Client: This site mixes charged side chains with greasy patches, along a strand and its neighbouring helices. How can a nanobody cover the greasy parts while accommodating the charges? The target is a bacterial GIY-YIG domain-containing protein.

Target sequence: MRVGITVYVLRSKLTGKRYVGITNDLPRRLREHQSKASKAGQLLGEFEVLRQEHFASHEAARSREKFLKSGQGRKWLDEQYGTGPARGG

Starting nanobody: QVKLEESGGGSVQAGGSLRLSCAASGHTSGLPTIGWFRQVPGKEREGVARITTGVDLKWYADSVRDRFTISQDNAKNTVYLQMNSLKLEDTAIYYCTLQNLLTRPGEPPEYVWGQGTQVTVSS

This is the structural model for those sequences.
Amino acid sequence: MRVGITVYVLRSKLTGKRYVGITNDLPRRLREHQSKASKAGQLLGEFEVLRQEHFASHEAARSREKFLKSGQGRKWLDEQYGTGPARGG
Amino acid sequence: QVKLEESGGGSVQAGGSLRLSCAASGHTSGLPTIGWFRQVPGKEREGVARITTGVDLKWYADSVRDRFTISQDNAKNTVYLQMNSLKLEDTAIYYCTLQNLLTRPGEPPEYVWGQGTQVTVSS
């Protein structure tokens, strides 16, 4: 089977800003961000991974990436992650 | 289903150390993030430390940086939080959490929470 495409969301610890990316190799891409080998990693500083979503096609992944980068996508992300993961038992 | 088994809490004098453990059982997929939140009654929960397994990506709250260390033992599916130089303000209920980062598109995030472990630091 072919390796799928991942759309992922990071959040900067310093600024709280989120980054939406797309990759076919998430572990490698995260290490690039961590080592500051990417512009996104340089801007993010220390960060956390908020989510990843797998897609079978690049077209579906691109569509999701575009949504998450849009104003409606930012609002949706705020609803899921905006106050941090505060969950009661 | 994933279950979390927590241990290591208790009482200690300021300046002392404690080590929390969180053992995950059940099936996980992707690159899960395991870590701790803490809560003082009447206040919001705050993240303490997390590790994204598989890529050894660690995160610490500023208030615990350089005093707490998060680590994992791959052989036992266990994550540890070593808490050194404990202060009165570290007193809280500590909750282990597991976040399965691989989620279906459009669905809310999925978290597993432990029962919570009391940590009490006294002078």

Consultant: Initially, the binder's CDR3 makes backbone hydrogen bonds with the target strand at Gln52, CDR1 and CDR2 rest against a helix, and salt bridges reach target Lys13, Glu46 and Glu48. Structures and binding verdicts alike are computed here, not measured. Numbering runs sequentially along each chain, without an antibody scheme.

Client: What does Thr103→Val do in the binder's CDR3?

Consultant: It ranks better and becomes the running best. Threonine hydrogen-bonds to target Arg51, whereas valine packs against it, keeping the backbone bond to target Gln52. Arginine's hydrocarbon stem may suit packing better than its tip suits this hydroxyl.

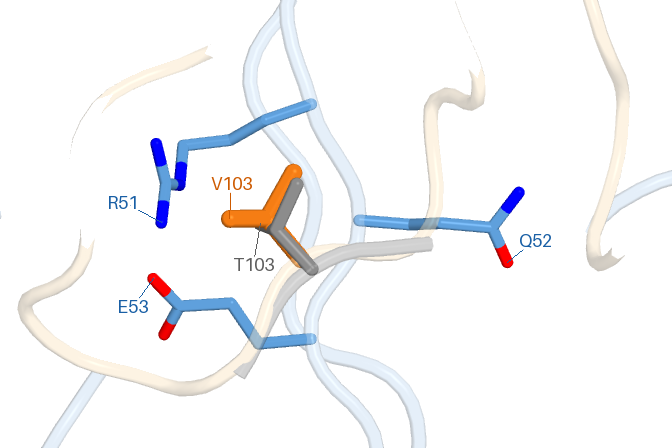
Thr103→Val beside target Arg51, Gln52 and Glu53, with the old side chain gray, the new one orange and target residues blue. Here and below, any dashes link polar atoms that lie close in one sampled model; some don't hold up in repeat predictions, and the text doesn't count them.

Client: And Gln99→Glu, also in CDR3?

Consultant: That design is less likely to bind, by the model, and is dropped. A hydrogen bond to the target's Leu50 backbone gives way to a salt bridge with Arg51, and the pose shifts. The new charge also lies near target Glu53, so repulsion may outweigh the bridge.

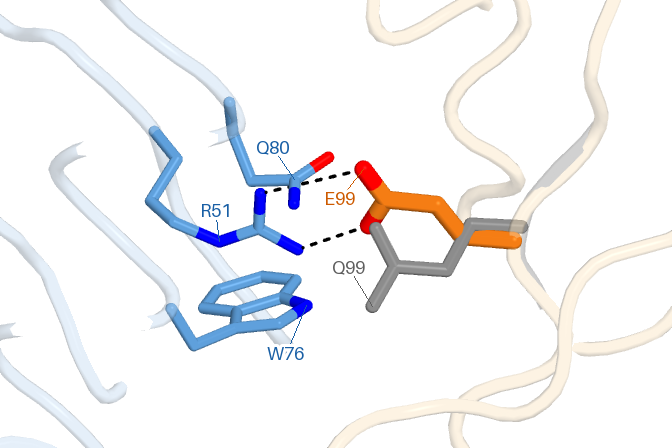
Gln99→Glu near target Arg51, Trp76 and Gln80, with the old binder laid onto the new pose.

Client: What about Leu57→Ile in CDR2?

Consultant: The ranking holds about level, so leucine stays. Both isomers pack on target Phe47, and isoleucine trades target Gln34 for Leu30. Either seems to suit this greasy patch.

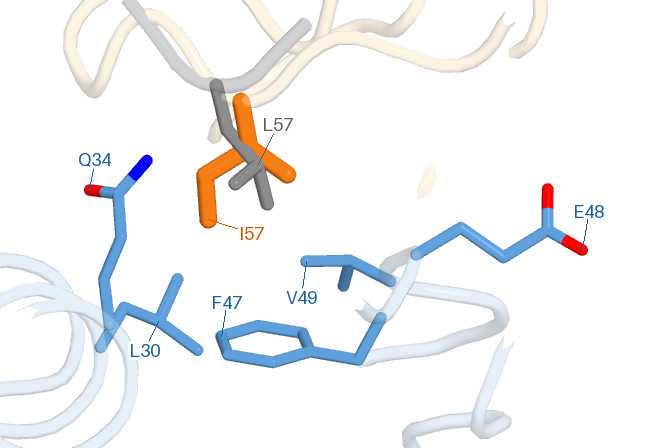
Leu57→Ile among target Leu30, Gln34, Phe47, Glu48 and Val49.

Client: Does Glu110→Asp in CDR3 matter?

Consultant: It makes little difference and is not kept. Neither acid has a steady target contact, although binder Pro105 gains packing on target Arg64.

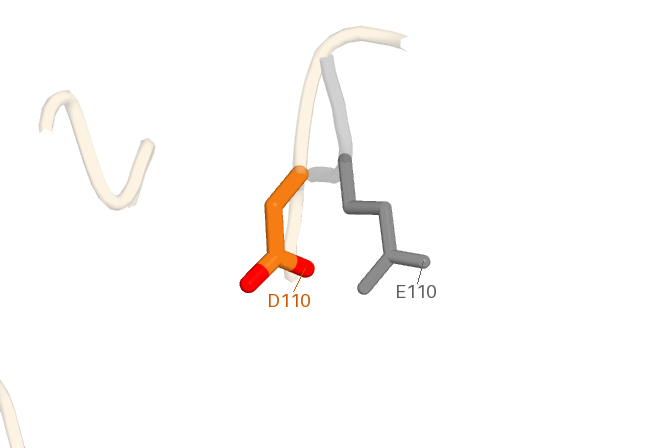
Glu110→Asp, with no target residue close enough to draw.

Client: How does Pro32→Ile in CDR1 fare?

Consultant: By the model, it is far more likely to bind, making it the running best. Neither residue steadily touches the target, but neighbouring binder Leu31 gains a backbone hydrogen bond to target Gln52. Removing proline's ring may let the loop settle differently.

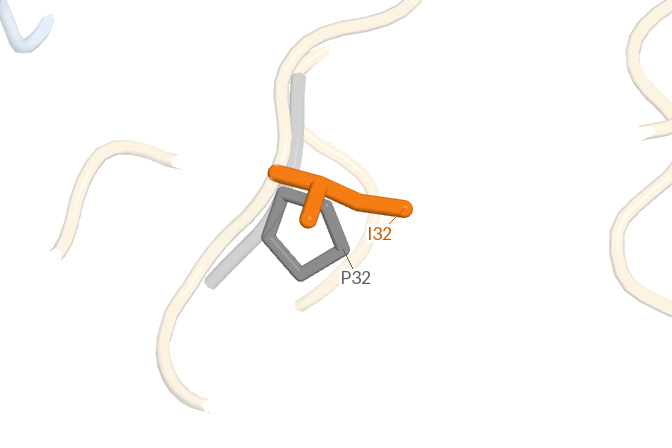
Pro32→Ile, with no target residue within drawing range.

Client: Suppose we combine Arg50→Asn, Leu57→Val, Leu101→Phe and Arg104→Asn?

Consultant: The design ranks far worse and is discarded. No reliable binding arrangement emerges. Binder Arg50 in CDR2 can no longer supply its salt bridge to target Glu48, and the leucines that pack on target Phe47 and Val49 change size, but no single mutation can be blamed.

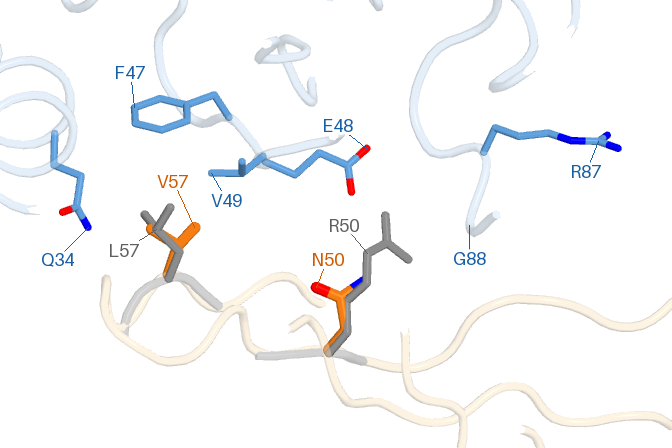
Leu57→Val and Arg50→Asn near target Gln34, Phe47 and Glu48, laid onto the earlier pose.

Client: And Leu57→Ile, Leu102→Phe, Val103→Thr and Glu107→Ser?

Consultant: This set is much less likely to bind, by the model, and is not kept. Most contacts survive, though phenylalanine lacks leucine's packing on target Glu53. Restoring threonine undoes an earlier gain, but the contacts don't explain so large a fall.

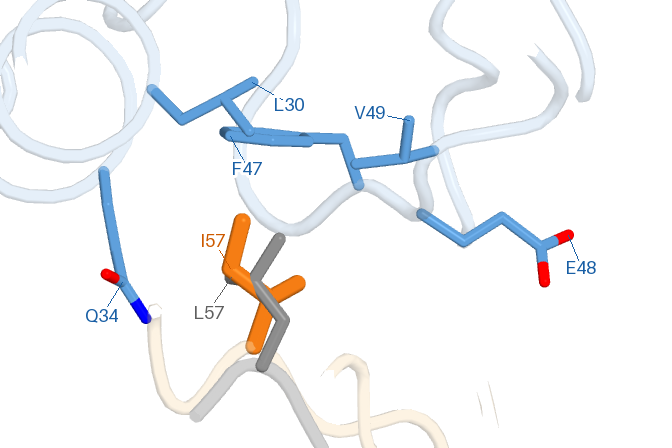
Leu57→Ile beside target Leu30, Gln34 and Phe47.

Client: What of Gly30→Ser in CDR1, with Gly106→Phe, Pro109→Gln and Tyr111→His in CDR3?

Consultant: They rank far worse together, leaving the running best unchanged. Phenylalanine reaches target Arg64 and Phe67, and glutamine bonds to the target's Leu50 backbone. However, binder Leu31 loses its hold on target Leu26 and Gln52. Replacing two glycines and a proline may reshape the loops.

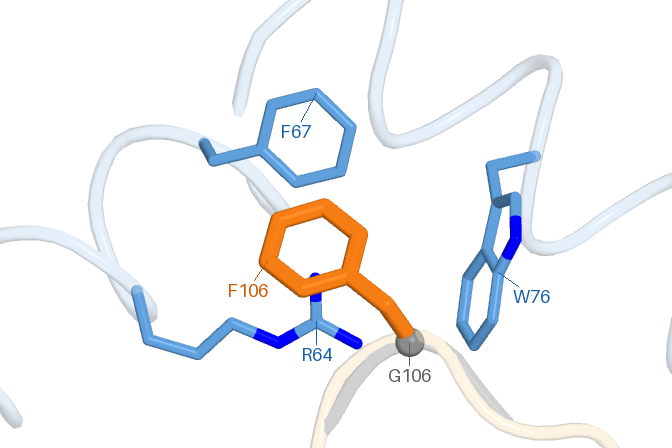
Gly106→Phe near target Arg64, Phe67 and Trp76.

Client: What happens with Val103→Gln?

Consultant: It ranks about the same, so valine remains. Glutamine also packs on target Arg51 and keeps the backbone bond to Gln52. The position apparently needn't be strictly hydrophobic.

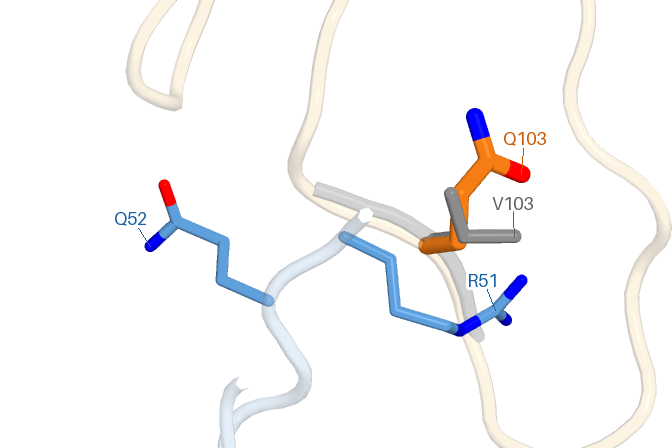
Val103→Gln beside target Arg51 and Gln52.

Client: And Gln99→Trp?

Consultant: By the model, binding is about as likely, and glutamine stays. The hydrogen bond to target Leu50 disappears, while the new ring and binder Tyr111 and Trp113 pack on target Pro85. Packing may offset the lost bond, so bulk seems easier to accommodate here than negative charge.

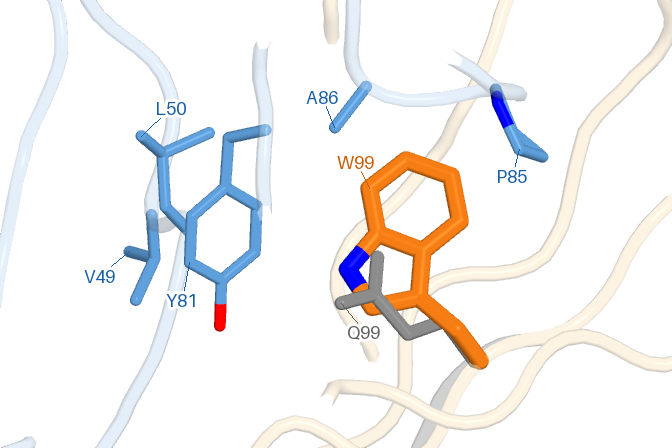
Gln99→Trp near target Leu50, Tyr81 and Pro85.

Client: What does Leu31→Gln do in CDR1?

Consultant: The design ranks far worse and is set aside. Leucine packs on target Leu26, and with glutamine the model cannot place the binder confidently. A polar amide probably suits that greasy spot poorly.

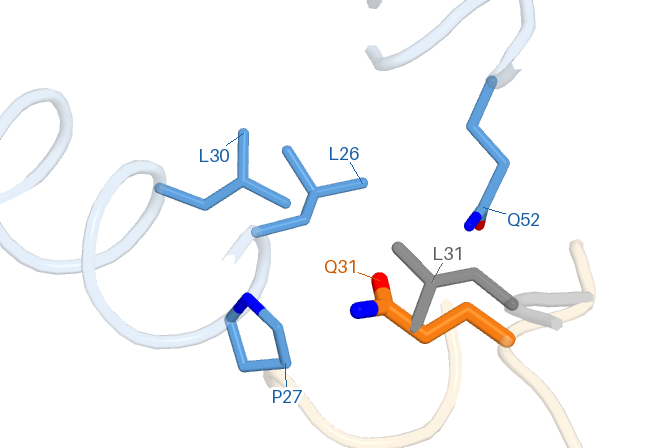
Leu31→Gln near target Leu26, Pro27, Leu30 and Gln52, laid onto the earlier pose.

Client: How about Leu31→Met, Asp56→Trp, Gln99→Ala and Leu102→Arg?

Consultant: Binding is far less likely, by the model, so none carries forward. The docking becomes uncertain. Methionine is greasy like Leu31, but Arg102 brings charge where leucine packs along target Gln52, Glu53 and His54. With four mutations, the cause stays open.

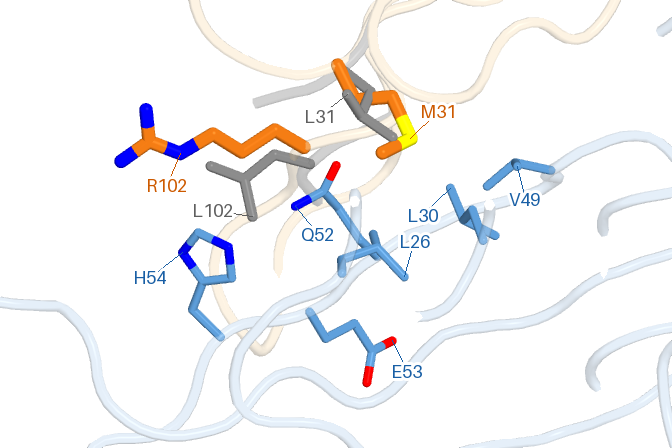
Leu31→Met and Leu102→Arg near target Leu26, Gln52 and His54, laid onto the earlier pose.

Client: And Leu57→Ile, Trp59→Leu, Arg104→Pro and Glu110→Asp?

Consultant: This design ranks better, and all four join the running best. In CDR2, Trp59 packs only on target Lys13, while leucine also reaches Glu46, Phe47 and Glu48. Binder Asp56 gains a backbone bond to target Gln34. Pro104 retains the backbone bond to target Arg51 and may stiffen CDR3. Ile57 and Asp110 were each neutral earlier, which points toward the other two without isolating either.

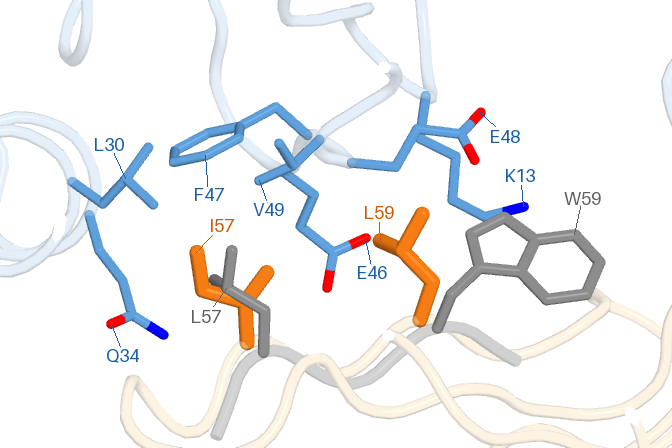
Trp59→Leu and Leu57→Ile near target Lys13, Leu30, Glu46, Phe47 and Glu48.

Client: What comes of Pro109→Leu in CDR3?

Consultant: It ranks far worse, so proline stays. Leucine keeps target Tyr81 but loses Gln80. Binder Phe37 and Tyr111 also leave target Pro85, and Gln99 loses its bond to target Leu50. Such scattered losses suggest that the ring holds the loop in shape.

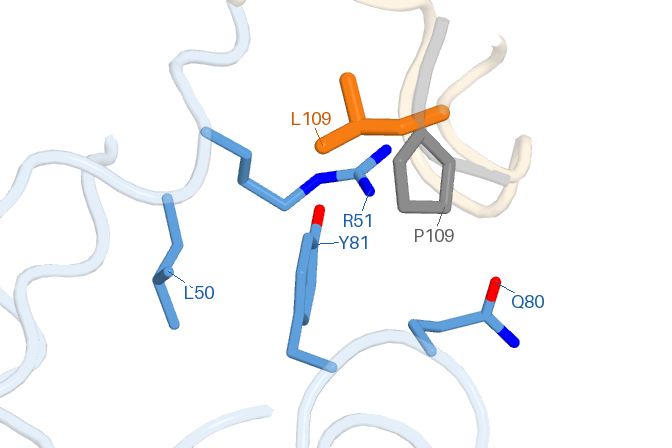
Pro109→Leu near target Leu50, Arg51, Gln80 and Tyr81.

Client: And Tyr111→Arg?

Consultant: The ranking hardly moves, and tyrosine is retained. Arginine finds no steady partner, and both position 111 and binder Phe37 lose their packing on target Pro85. Those contacts appear dispensable.

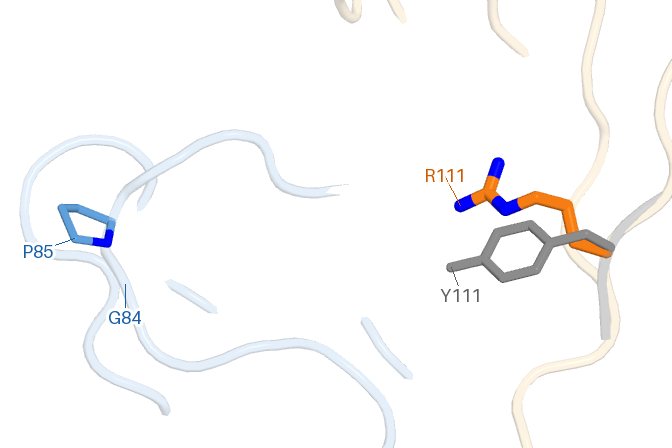
Tyr111→Arg near target Gly84 and Pro85.

Client: What about Arg50→Tyr, Val103→His, Gly106→Gln and Pro108→Asp?

Consultant: The model makes this design far less likely to bind, and it is dropped. No dependable pose appears. Tyrosine cannot form the salt bridge to target Glu48, and glutamine adds bulk where glycine grazes target Arg64 and Trp76. Either could contribute, as could the other two.

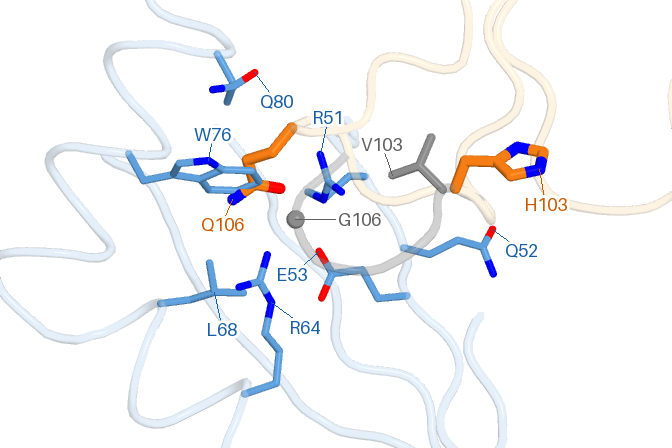
Val103→His and Gly106→Gln near target Arg51, Arg64 and Trp76, laid onto the earlier pose.

Client: And Ile57→Lys, Leu59→Ile, Leu101→Trp and Val103→Thr?

Consultant: These rank far worse and are left behind, again without a trustworthy pose. Lysine puts charge where isoleucine meets target Leu30 and Phe47, and tryptophan may crowd target Val49. Their separate effects are unknown.

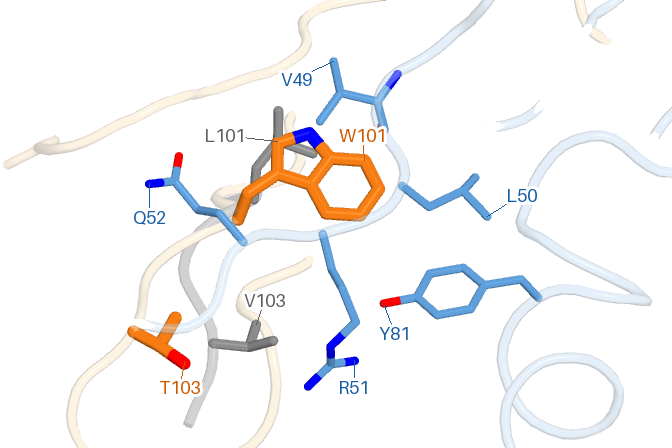
Leu101→Trp and Val103→Thr near target Val49, Arg51 and Gln52, laid onto the earlier pose.

Client: How does Pro105→Gln in CDR3 do?

Consultant: It is about as likely to bind, by the model, so proline remains. Glutamine keeps the packing on target Phe55 and Arg64, losing Glu53. This ring seems less important than that of binder Pro109.

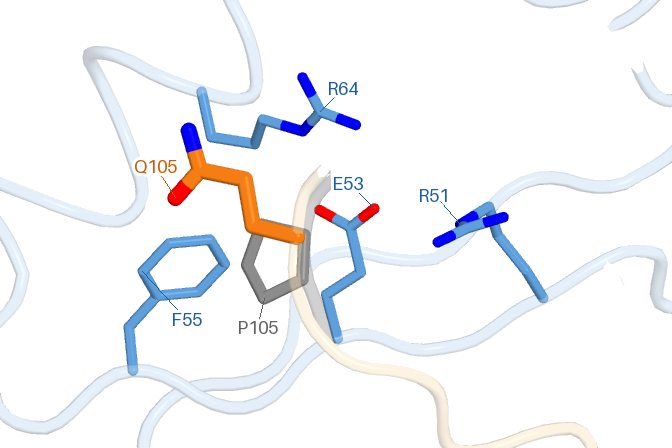
Pro105→Gln near target Glu53, Phe55 and Arg64.

Client: What about Val55→Gly, Leu101→Pro, Pro105→Ile and Gly106→Asn?

Consultant: The design ranks far worse and is not adopted. Its placement is uncertain. Glycine removes the CDR2 side chain that packs on target Pro27 and Leu30, and Pro101 lacks a backbone NH, which could disturb pairing with target Gln52. Neither is tested alone.

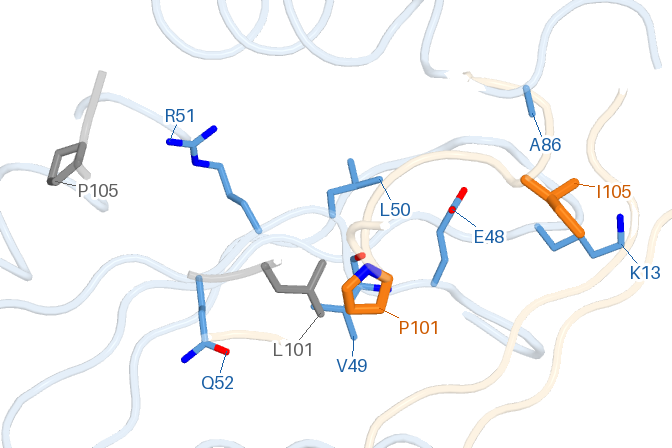
Leu101→Pro and Pro105→Ile near target Val49, Arg51 and Gln52, laid onto the earlier pose.

Client: Which design is best overall?

Consultant: The one carrying Pro32→Ile, Leu57→Ile, Trp59→Leu, Thr103→Val, Arg104→Pro and Glu110→Asp. It ranks far better than the start, with a confidently predicted interface.

Final sequence: QVKLEESGGGSVQAGGSLRLSCAASGHTSGLITIGWFRQVPGKEREGVARITTGVDIKLYADSVRDRFTISQDNAKNTVYLQMNSLKLEDTAIYYCTLQNLLVPPGEPPDYVWGQGTQVTVSS

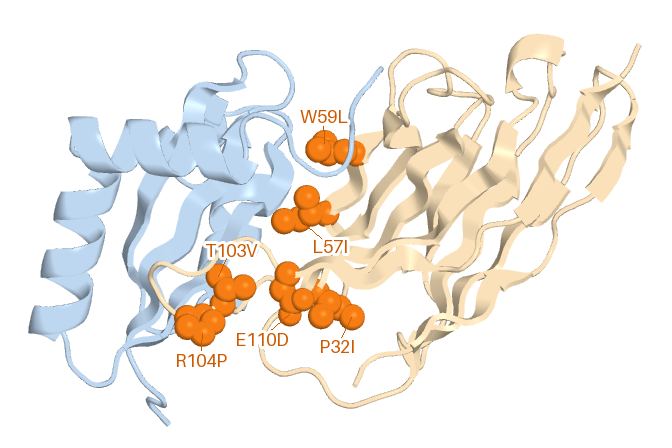
The final complex, with the target pale blue, the binder pale orange and side chains that differ from the start as orange spheres.

Client: So what does this target want from a binder?

Consultant: The predictions favor a CDR3 whose backbone pairs with target Gln52 through binder positions 101 and 103, with valine or glutamine at 103 packing on target Arg51. They favor leucine at binder 31 against target Leu26, isoleucine over proline at 32, and proline at 109 beside target Gln80 and Tyr81. Leucine or isoleucine at binder 57 covers target Phe47.

The best design also has aliphatic side chains at binder 55, 59, 101 and 102, glycine at 106, and salt bridges from binder Arg50, Asp62 and Arg65 to target Glu48, Lys13 and Glu46, though none is tested alone. Binder positions 105, 110 and 111 tolerate the substitutions tried singly. The predictions argue against glutamine at binder 31, glutamate at 99, threonine at 103 and leucine at 109.